Interviewer: The binder, an antibody Fv, covers a partly helical surface of the bacterial thiamine biosynthesis protein ThiS.

The target sequence is: MEIRINGREERRKACSIAELVAGRGLTAGSLIVEHNGRIIKQDDWGEVMLGQGDVLEMLNFVGGG

The starting design, numbered sequentially along each chain, is: VH: QVQLVQSGAEVKKTGSSVKVSCKASGYNFGIYTVHWVRQAPGQALEWMGHFNILIDRTKYNDKFKGRVTLTVDRSMSTAYMELSSLRSEDTAMYYCKTQTGYGIYWGQGTMVTVSS VL: DIVMTQSPDSLAVSLGERATINCKSSQSLLYSGNSYRQLTWYQQKPGQPPKLLIYWASTRASGVPDRFSGSGSGTDFTLTISSLQAEDVAVYYCQNYYDGRLTFGQGTKVEIK

Structure prediction before any mutation:
């Protein structure tokens, strides 16, 4: 499938948001994931499967405000 | 094929603790959350909490706060639920389960009987 | 926390007749960005774990007969058994999933009239 992550197109096999985060080696603690314009909470990443044409924005904040 | 295999039935006295195991196979244990749910005889299903293994964090139902401890052993692909200060009201079937985009799978259940 | 309320608590239906079970959430299940798998229906028989019937409010799980259907959105959801069979005698539960938390309805016992 083809998806767009942070404005860049990637070709990937089907996976969950949880698998994507794990496979990219990202530190999950303050990571925010937006999927097709909706923020997906960290505890819900395992439920959300990526599909053809999906758009992800992944943003890692350092600590609280 | 996903399997969640739980430890055997337990008989406990009030005031003691019980620890139930849930060994997972057939999916990526290191990524997906394990939930714990119990059911007292003739009663509704009740969520106890979860362990989100990917981010190494727990959430608990406030009803059980202070008495439930959830842990995992990643090398053994096993989740544990420990319930302390047991009361007769804790007599129930205890389940582990997944909630994932690949599917929803339940363990077979572990009967815990608490008597004085 | 979201409270899931089922009605009725028990239901007696003649063989071959329609059974209807309602589930109402205290908050809209479409409000958050996590609506993909928020409403689930289970069947449970004595001595068994719950069996998945319906997920995403209306999608039948593999191997579930087409007499089972789910509908609804937002706060109001329905499980329908179009023609009740003897093997459908069970307790039925709705479940919400939101922000890592599960909440269950209190259950509806379905019996043969």
């Amino acid at each position: 499938m083809e998806i767009r992550i942070n404005g860049r197109e990637e070709r990937r096999k089907a996976c969950s948001i949880a698998e994507l985060v794990a496979g990219r080696g990202l530190t999950a603690g303050s990571l925010i994931v937006e999927h097709n314009g909706r923020i997906i909470k960290q505890d819900d990443w395992g439920e959300v499967m990526l599909g053809q044409g999906d758009v992800l924005e992944m943003l890692n904040f350092v600590g609280g405000g | 094929q996903v399997q969640l295999v739980q430890s055997g039935a337990e008989v406990k006295k009030t005031g003691s603790s019980v620890k139930v195991s849930c060994k997972a196979s057939g999916y990526n244990f290191g990524i997906y959350t394990v939930h714990w749910v119990r059911q007292a005889p003739g009663q509704a299903l009740e969520w106890m909490g979860h362990f989100n293994i990917l981010i190494d964090r727990t959430k608990y139902n406030d009803k059980f706060k202070g008495r439930v401890t959830l842990t995992v052993d990643r090398s053994m692909s096993t989740a544990y639920m420990e319930l302390s200060s047991l009361r007769s009201e804790d007599t129930a079937m205890y389940y582990c389960k997944t909630q994932t985009g690949y599917g929803i799978y339940w363990g077979q259940g572990t009967m815990v009987t608490v008597s004085s | 926390d979201i409270v899931m309320t089922q009605s009725p608590d028990s239901l007696a239906v003649s063989l071959g007749e329609r059974a209807t079970i309602n589930c109402k959430s205290s908050q809209s299940l479409l409000y958050s960005g996590n609506s993909y798998r928020q409403l689930t229906w289970y069947q449970q028989k004595p001595g068994q774990p719950p069996k998945l019937l319906i997920y995403w409010a209306s999608t039948r799980a593999s191997g579930v007969p087409d007499r089972f259907s789910g509908s609804g959105s937002g706060t109001d959801f329905t499980l329908t058994i179009s023609s009740l069979q003897a093997e459908d005698v069970a307790v039925y539960y709705c479940q919400n999933y939101y922000d890592g938390r599960l909440t269950f309805g209190q259950g509806t016992k379905v019996e043969i009239k």

What is that surface like?

Designer: Acidic, with hydrophobic patches. One helical stretch carries Ala18, Glu19 and Ala22, and another carries Asp43, Asp44, Trp45 and Glu47. Residues labelled VH or VL are the binder's; all others are the target's. Every structure and outcome here is computed, with no measurement behind it.

Interviewer: True or false: VH glutamine 99 to arginine, in CDR-H3, favors binding.

Designer: True, as predicted, so it becomes the working design. A hydrogen bond to Glu47 gives way to a salt bridge, and VL Trp56 gains contact with Met49. Pairing opposite charges plausibly outweighs the hydrogen bonds lost to Gly46 and Glu19.

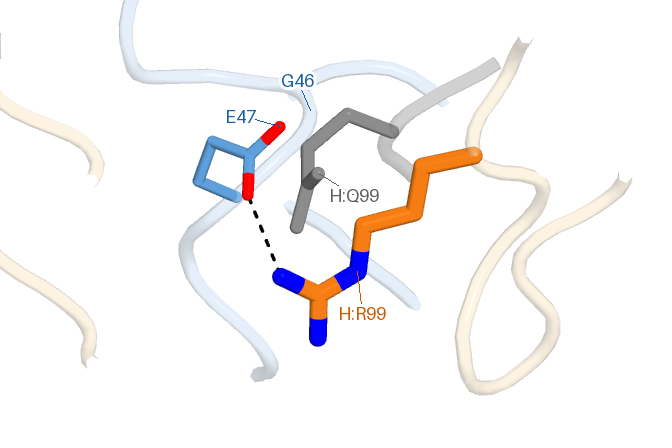
VH glutamine 99 to arginine near Gly46 and Glu47, with the old binder overlaid on the new pose: old side chain gray, new orange, target residues blue. Here and below, any dashes link polar atoms that lie close in one sampled model; the description keeps to bonds found in a majority of the models.

Interviewer: Should VH isoleucine 55 to alanine, with VH tyrosine 102 to phenylalanine, be avoided?

Designer: Yes, predicted binding drops. In CDR-H2, alanine hardly reaches Ala28 and Gln42, where isoleucine rests. In CDR-H3, phenylalanine loses tyrosine's contact with Met49. Either loss could be responsible.

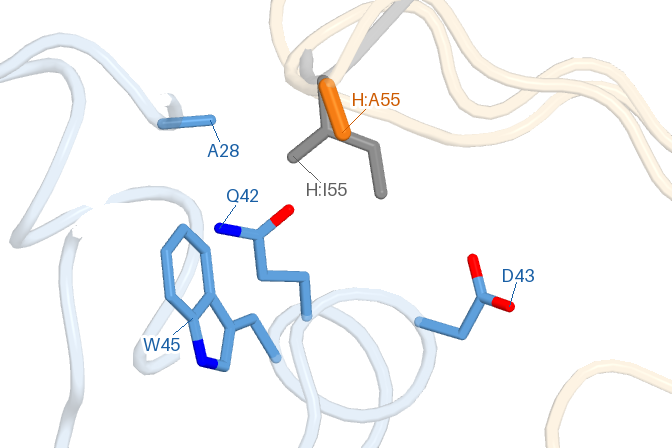
VH isoleucine 55 to alanine beside Ala28 and Gln42.

Interviewer: Is binding preserved with VH asparagine 52 to aspartate and VH tyrosine 102 to proline?

Designer: No, it is predicted to fall sharply. Proline still meets Met49, but in CDR-H2 a hydrogen bond to Asp43 is replaced by neighboring negative charges, and VH His50 also releases Asp43. Repulsion is a likely contributor, though proline may distort its own loop.

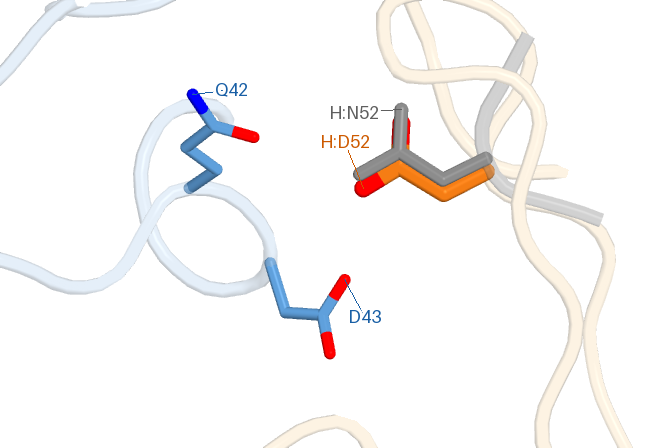
VH asparagine 52 to aspartate beside Gln42 and Asp43.

Interviewer: Which ranks higher, VH isoleucine 55 to leucine or the working design?

Designer: The working design is predicted to bind more strongly. Leucine keeps the Ala28 and Gln42 contacts, but VH His50 loses its bond to Asp43 and VH Leu54 leaves Trp45. The different branching may unsettle its neighbors.

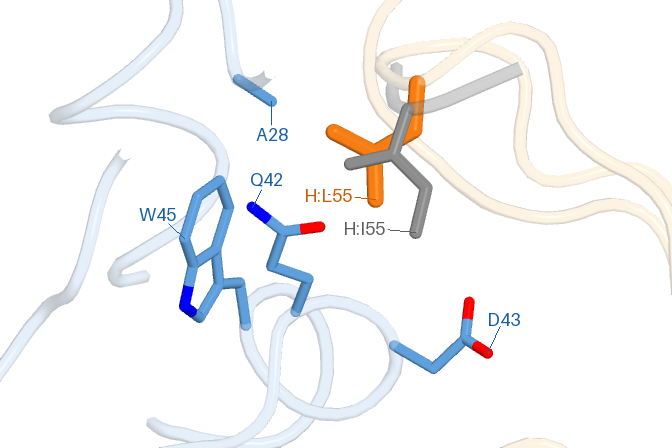
VH isoleucine 55 to leucine near Ala28, Gln42 and Trp45.

Interviewer: Does binding go down with VH tyrosine 32 to glycine and VH tyrosine 102 to asparagine?

Designer: Yes, in the prediction. Glycine gives up the CDR-H1 tyrosine's hydrogen bonds to Ser16 and Glu19, while asparagine only grazes Met49. New CDR-H3 bonds to Glu19 apparently cannot make up for removing both rings.

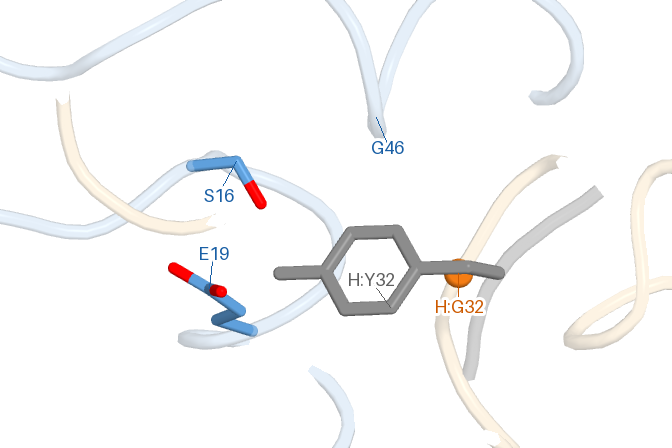
VH tyrosine 32 to glycine near Ser16, Glu19 and Gly46.

Interviewer: True or false: VH leucine 54 to isoleucine favors binding.

Designer: False; predicted binding is far weaker. In CDR-H2, leucine spans Ala18 and Trp45, whereas isoleucine keeps only Trp45. Branching close to the backbone may fit this hydrophobic patch poorly.

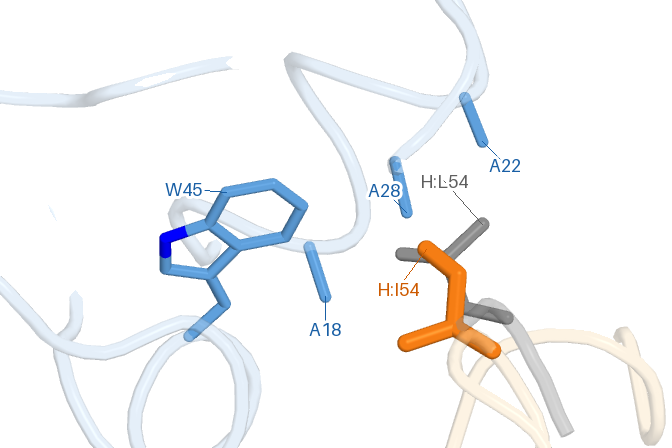
VH leucine 54 to isoleucine near Ala18 and Trp45.

Interviewer: Is VH arginine 99 to glutamate one to avoid?

Designer: Yes, modelled binding declines. The salt bridge becomes an encounter between acids, and VL Trp56 leaves Met49. Hydrogen bonds to Gly46 and Glu19 return, but probably cannot offset the reversed charge beside Glu47.

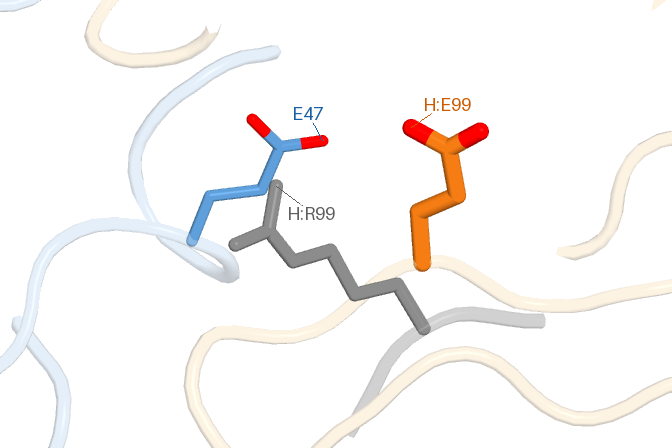
VH arginine 99 to glutamate beside Glu47, with the old binder overlaid on the new pose.

Interviewer: Does binding survive VH lysine 59 to methionine plus VL tryptophan 56 to isoleucine?

Designer: It is predicted to be greatly reduced. Methionine cannot form the CDR-H2 lysine's salt bridge with Asp43, and isoleucine loses the CDR-L2 tryptophan's hold on Met49. This mutant cannot tell us which matters more.

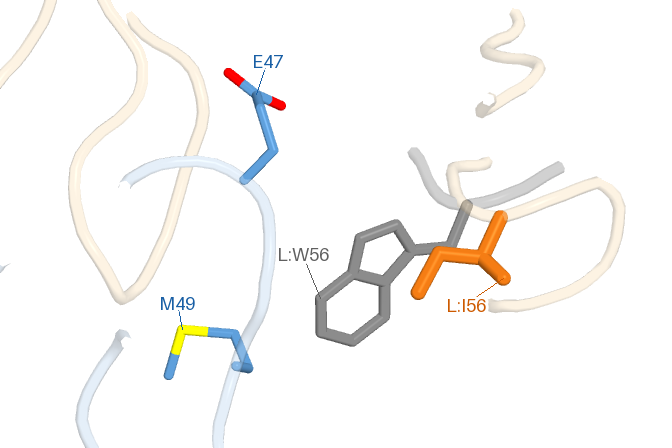
VL tryptophan 56 to isoleucine near Glu47 and Met49.

Interviewer: How does VH tyrosine 32 to histidine, with VH leucine 54 to methionine, rank against the working design?

Designer: The mutant is predicted to be stronger, and both substitutions carry forward. Histidine stays against Glu19, without tyrosine's hydrogen bonds. Flexible methionine adds Val21 and Ala22 to the Ala18 and Trp45 contacts. Fuller hydrophobic coverage may help, but the pose also shifts, so neither substitution alone gets the credit.

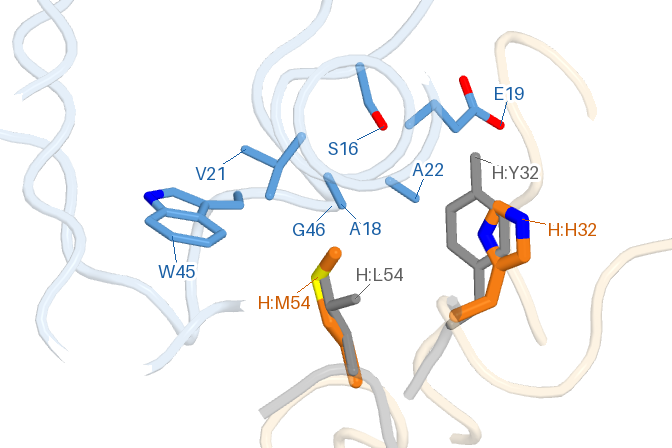
VH leucine 54 to methionine and tyrosine 32 to histidine near Ala18, Glu19, Val21, Ala22 and Trp45.

Interviewer: After VH isoleucine 55 to threonine, does binding go down?

Designer: Yes, computed binding decreases. Isoleucine now lies against Gln42 and Asp43; threonine keeps Gln42 but trades Asp43 for Ala28. It branches similarly, so its smaller size or greater polarity may be the drawback.

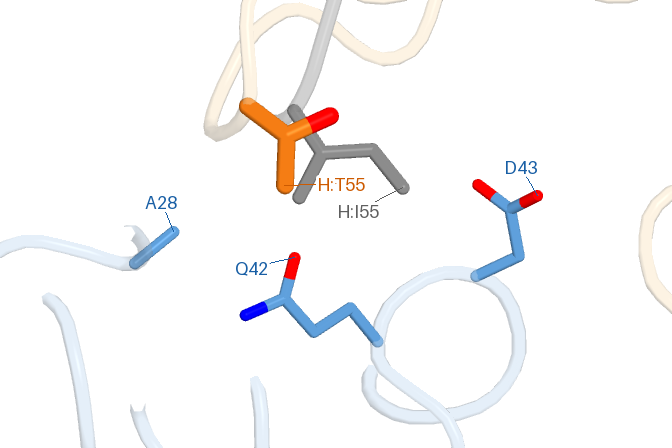
VH isoleucine 55 to threonine near Ala28, Gln42 and Asp43.

Interviewer: True or false: VH isoleucine 31 to lysine, with VH threonine 100 to tyrosine, favors binding.

Designer: False; the predicted loss is large. In CDR-H1, lysine keeps isoleucine's contact with Ala22 but loses Glu19, despite their opposite charges. Tyrosine, like threonine, only brushes Glu19. VH His50 and VH Asn52 both lose their bonds to Asp43, suggesting a wider disturbance.

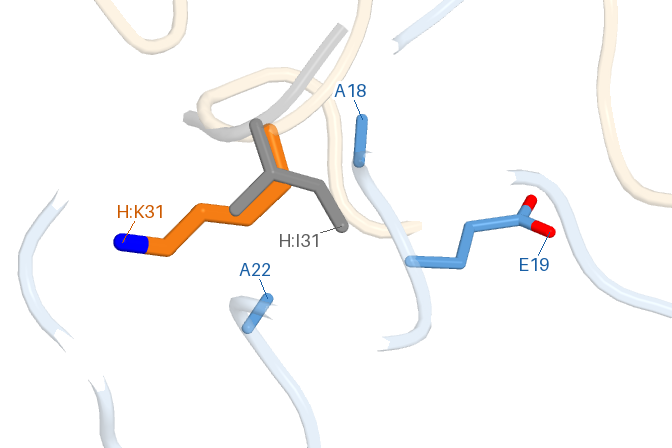
VH isoleucine 31 to lysine near Ala18, Glu19 and Ala22.

Interviewer: Should VH isoleucine 55 to phenylalanine be avoided?

Designer: Yes, binding is expected to weaken. The ring keeps Gln42 and reaches Ala28 and Trp45, but leaves Asp43, as does VH His50. With smaller, larger and isomeric replacements all faring worse, isoleucine's particular shape seems to matter.

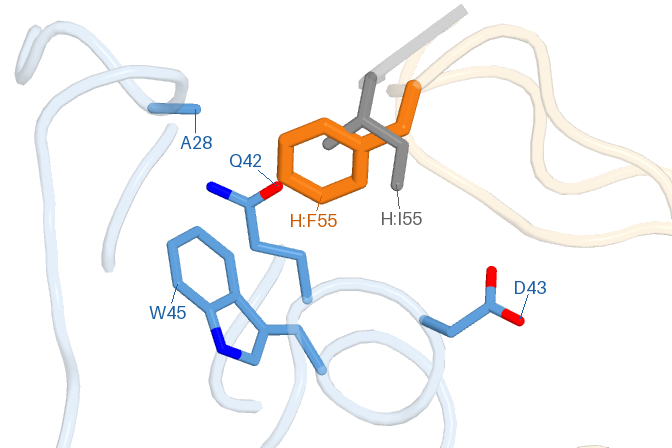
VH isoleucine 55 to phenylalanine near Ala28, Gln42, Asp43 and Trp45.

Interviewer: Is binding preserved with VH glycine 101 to serine and VL tyrosine 97 to glutamate?

Designer: No, the prediction is much poorer. Serine hydrogen-bonds to Glu19, as glycine's backbone does, but VH Tyr102 leaves Ala14 and Met49. In CDR-L3, glutamate forfeits tyrosine's bonds to Asp44 and the Asp43 backbone, and puts negative charge beside Asp44 and Glu47. That repulsion probably contributes.

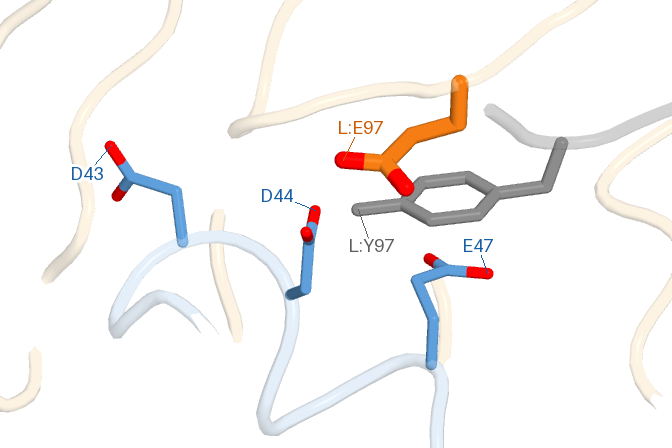
VL tyrosine 97 to glutamate near Asp43, Asp44 and Glu47.

Interviewer: Which binds more strongly, the working design or a mutant with VH arginine 99 to glutamine and VH tyrosine 102 to phenylalanine?

Designer: The working design, by prediction. Glutamine bonds to the Glu47 backbone in place of the salt bridge, and phenylalanine keeps Ala14 but loses Met49. Both could cost something.

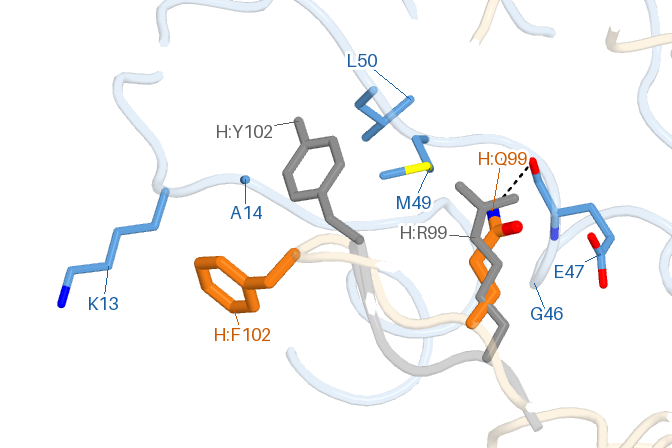
VH arginine 99 to glutamine and tyrosine 102 to phenylalanine near Ala14, Glu47 and Met49.

Interviewer: Does binding fall after VH isoleucine 31 to proline and VH arginine 99 to tyrosine?

Designer: Yes, it falls in the model. Proline adds Ala18 to the Glu19 and Ala22 contacts, while tyrosine lies against Glu47 and Met49 with no salt bridge. The pose moves, and VH His50 and VH Asn52 release Asp43. The added packing seems not to repay those polar losses.

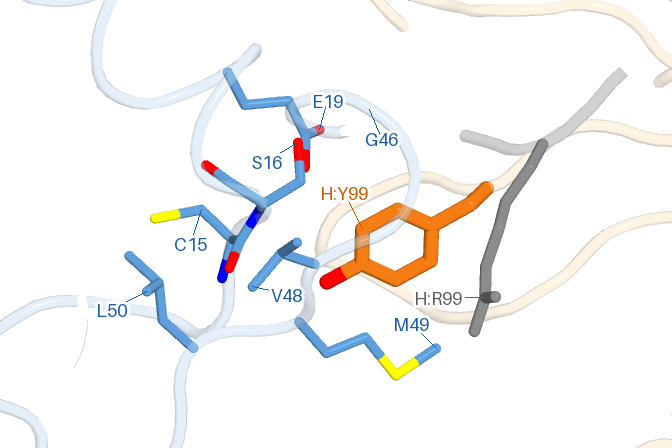
VH arginine 99 to tyrosine near Gly46, Val48 and Met49.

Interviewer: True or false: VH threonine 100 to glutamate, with VH isoleucine 104 to valine, favors binding.

Designer: True, by prediction, and both join the working design. Their own contacts don't explain it: glutamate brings negative charge near Glu19, which threonine only skims, and neither residue at VH 104 steadily meets the target. The benefit may be indirect, since VH His32 now hydrogen-bonds to Glu19 and VH His35 to Glu47.

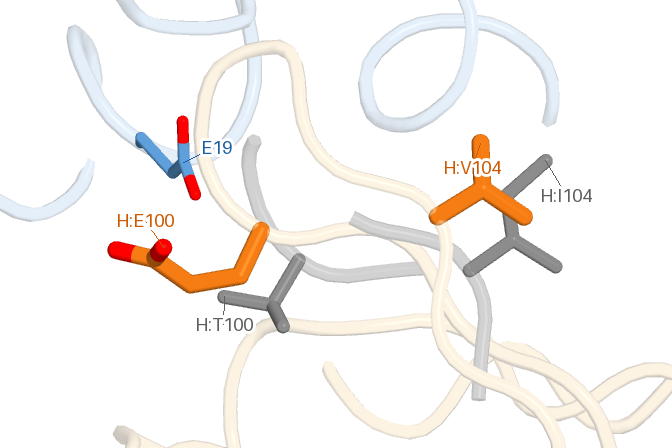
VH threonine 100 to glutamate and isoleucine 104 to valine, with Glu19.

Interviewer: Should VH arginine 99 to glutamine, on its own, be avoided here?

Designer: Yes, predicted binding drops steeply. Arginine now rests against Glu47 and Met49 rather than forming a salt bridge. The shorter glutamine scarcely reaches either, and VH Tyr102 loses its packing against Leu50. Arginine's reach may therefore matter alongside its charge.

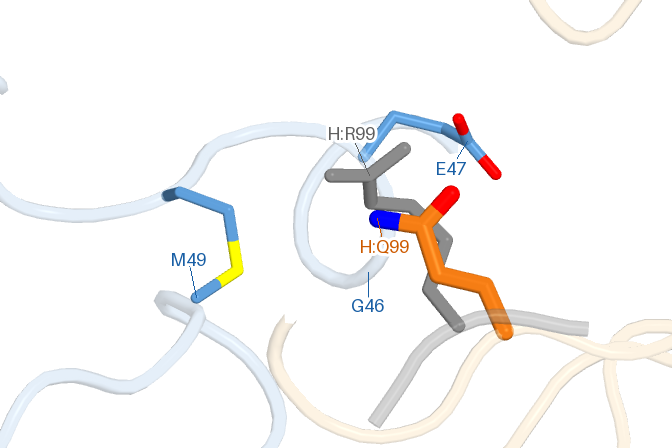
VH arginine 99 to glutamine near Gly46, Glu47 and Met49.

Interviewer: Is binding preserved with VH lysine 97 to arginine and VH tyrosine 102 to arginine?

Designer: Yes, it is predicted to be essentially unchanged, so the working design stays. VH Arg97 forms a salt bridge with Glu47, which lysine hardly reaches, but VH His35 loses its bond there. VH Arg102 keeps tyrosine's Ala14 and Met49 contacts and its bond to the Leu50 backbone, with less packing against Leu50. Gains and losses may cancel.

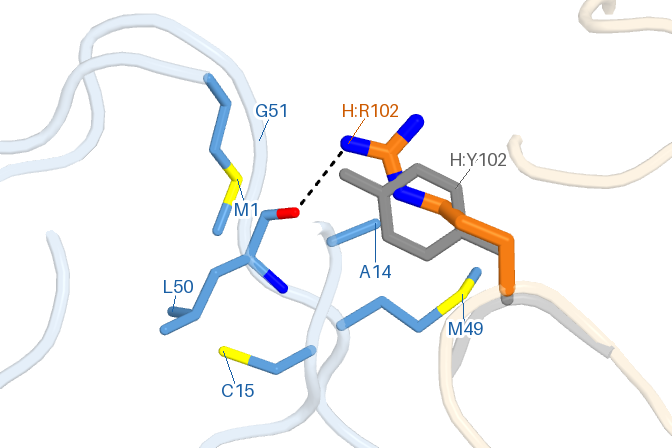
VH tyrosine 102 to arginine near Ala14, Met49 and Leu50.

Interviewer: Which design is best overall?

Designer: The one carrying VH His32, Met54, Arg99, Glu100 and Val104. It is predicted to bind far better than the starting design, with a confidently modelled interface.

Its sequence is: VH: QVQLVQSGAEVKKTGSSVKVSCKASGYNFGIHTVHWVRQAPGQALEWMGHFNIMIDRTKYNDKFKGRVTLTVDRSMSTAYMELSSLRSEDTAMYYCKTREGYGVYWGQGTMVTVSS VL: DIVMTQSPDSLAVSLGERATINCKSSQSLLYSGNSYRQLTWYQQKPGQPPKLLIYWASTRASGVPDRFSGSGSGTDFTLTISSLQAEDVAVYYCQNYYDGRLTFGQGTKVEIK

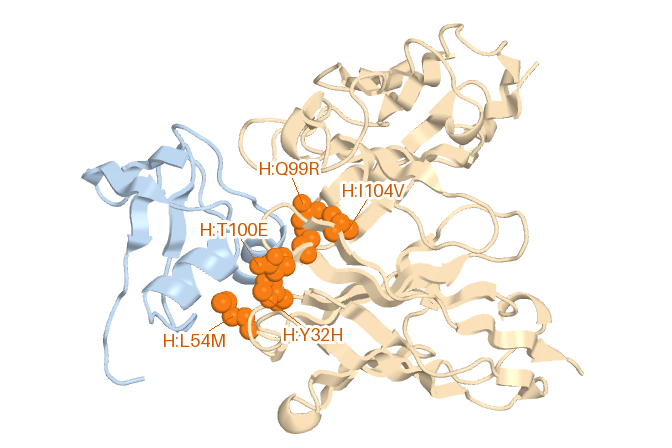
The final complex, with the target pale blue, the binder pale orange and side chains that differ from the start as orange spheres.

Interviewer: What does this target want from a binder?

Designer: The predictions favor hydrogen-bond donors and positive charge around its acidic helix: VH His50, Asn52 and Lys59 facing Asp43, VL Tyr97 facing Asp44, and VH His35 and the long Arg99 facing Glu47. VH His32 and the VH Gly101 backbone serve Glu19.

They also favor closely fitted packing: a flexible hydrophobic chain at VH 54 over Ala18 and Trp45, isoleucine at VH 55 beside Gln42, and large side chains at VH 102 and VL 56 around Met49 and Leu50, though those last positions change only in paired substitutions.

They disfavor isoleucine at VH 54, the tested replacements of VH Ile55 and Arg99, and mutants that bring new acids beside Asp43, Asp44 or Glu47. That caution about charge is local, since the best design accommodates VH Glu100 near Glu19.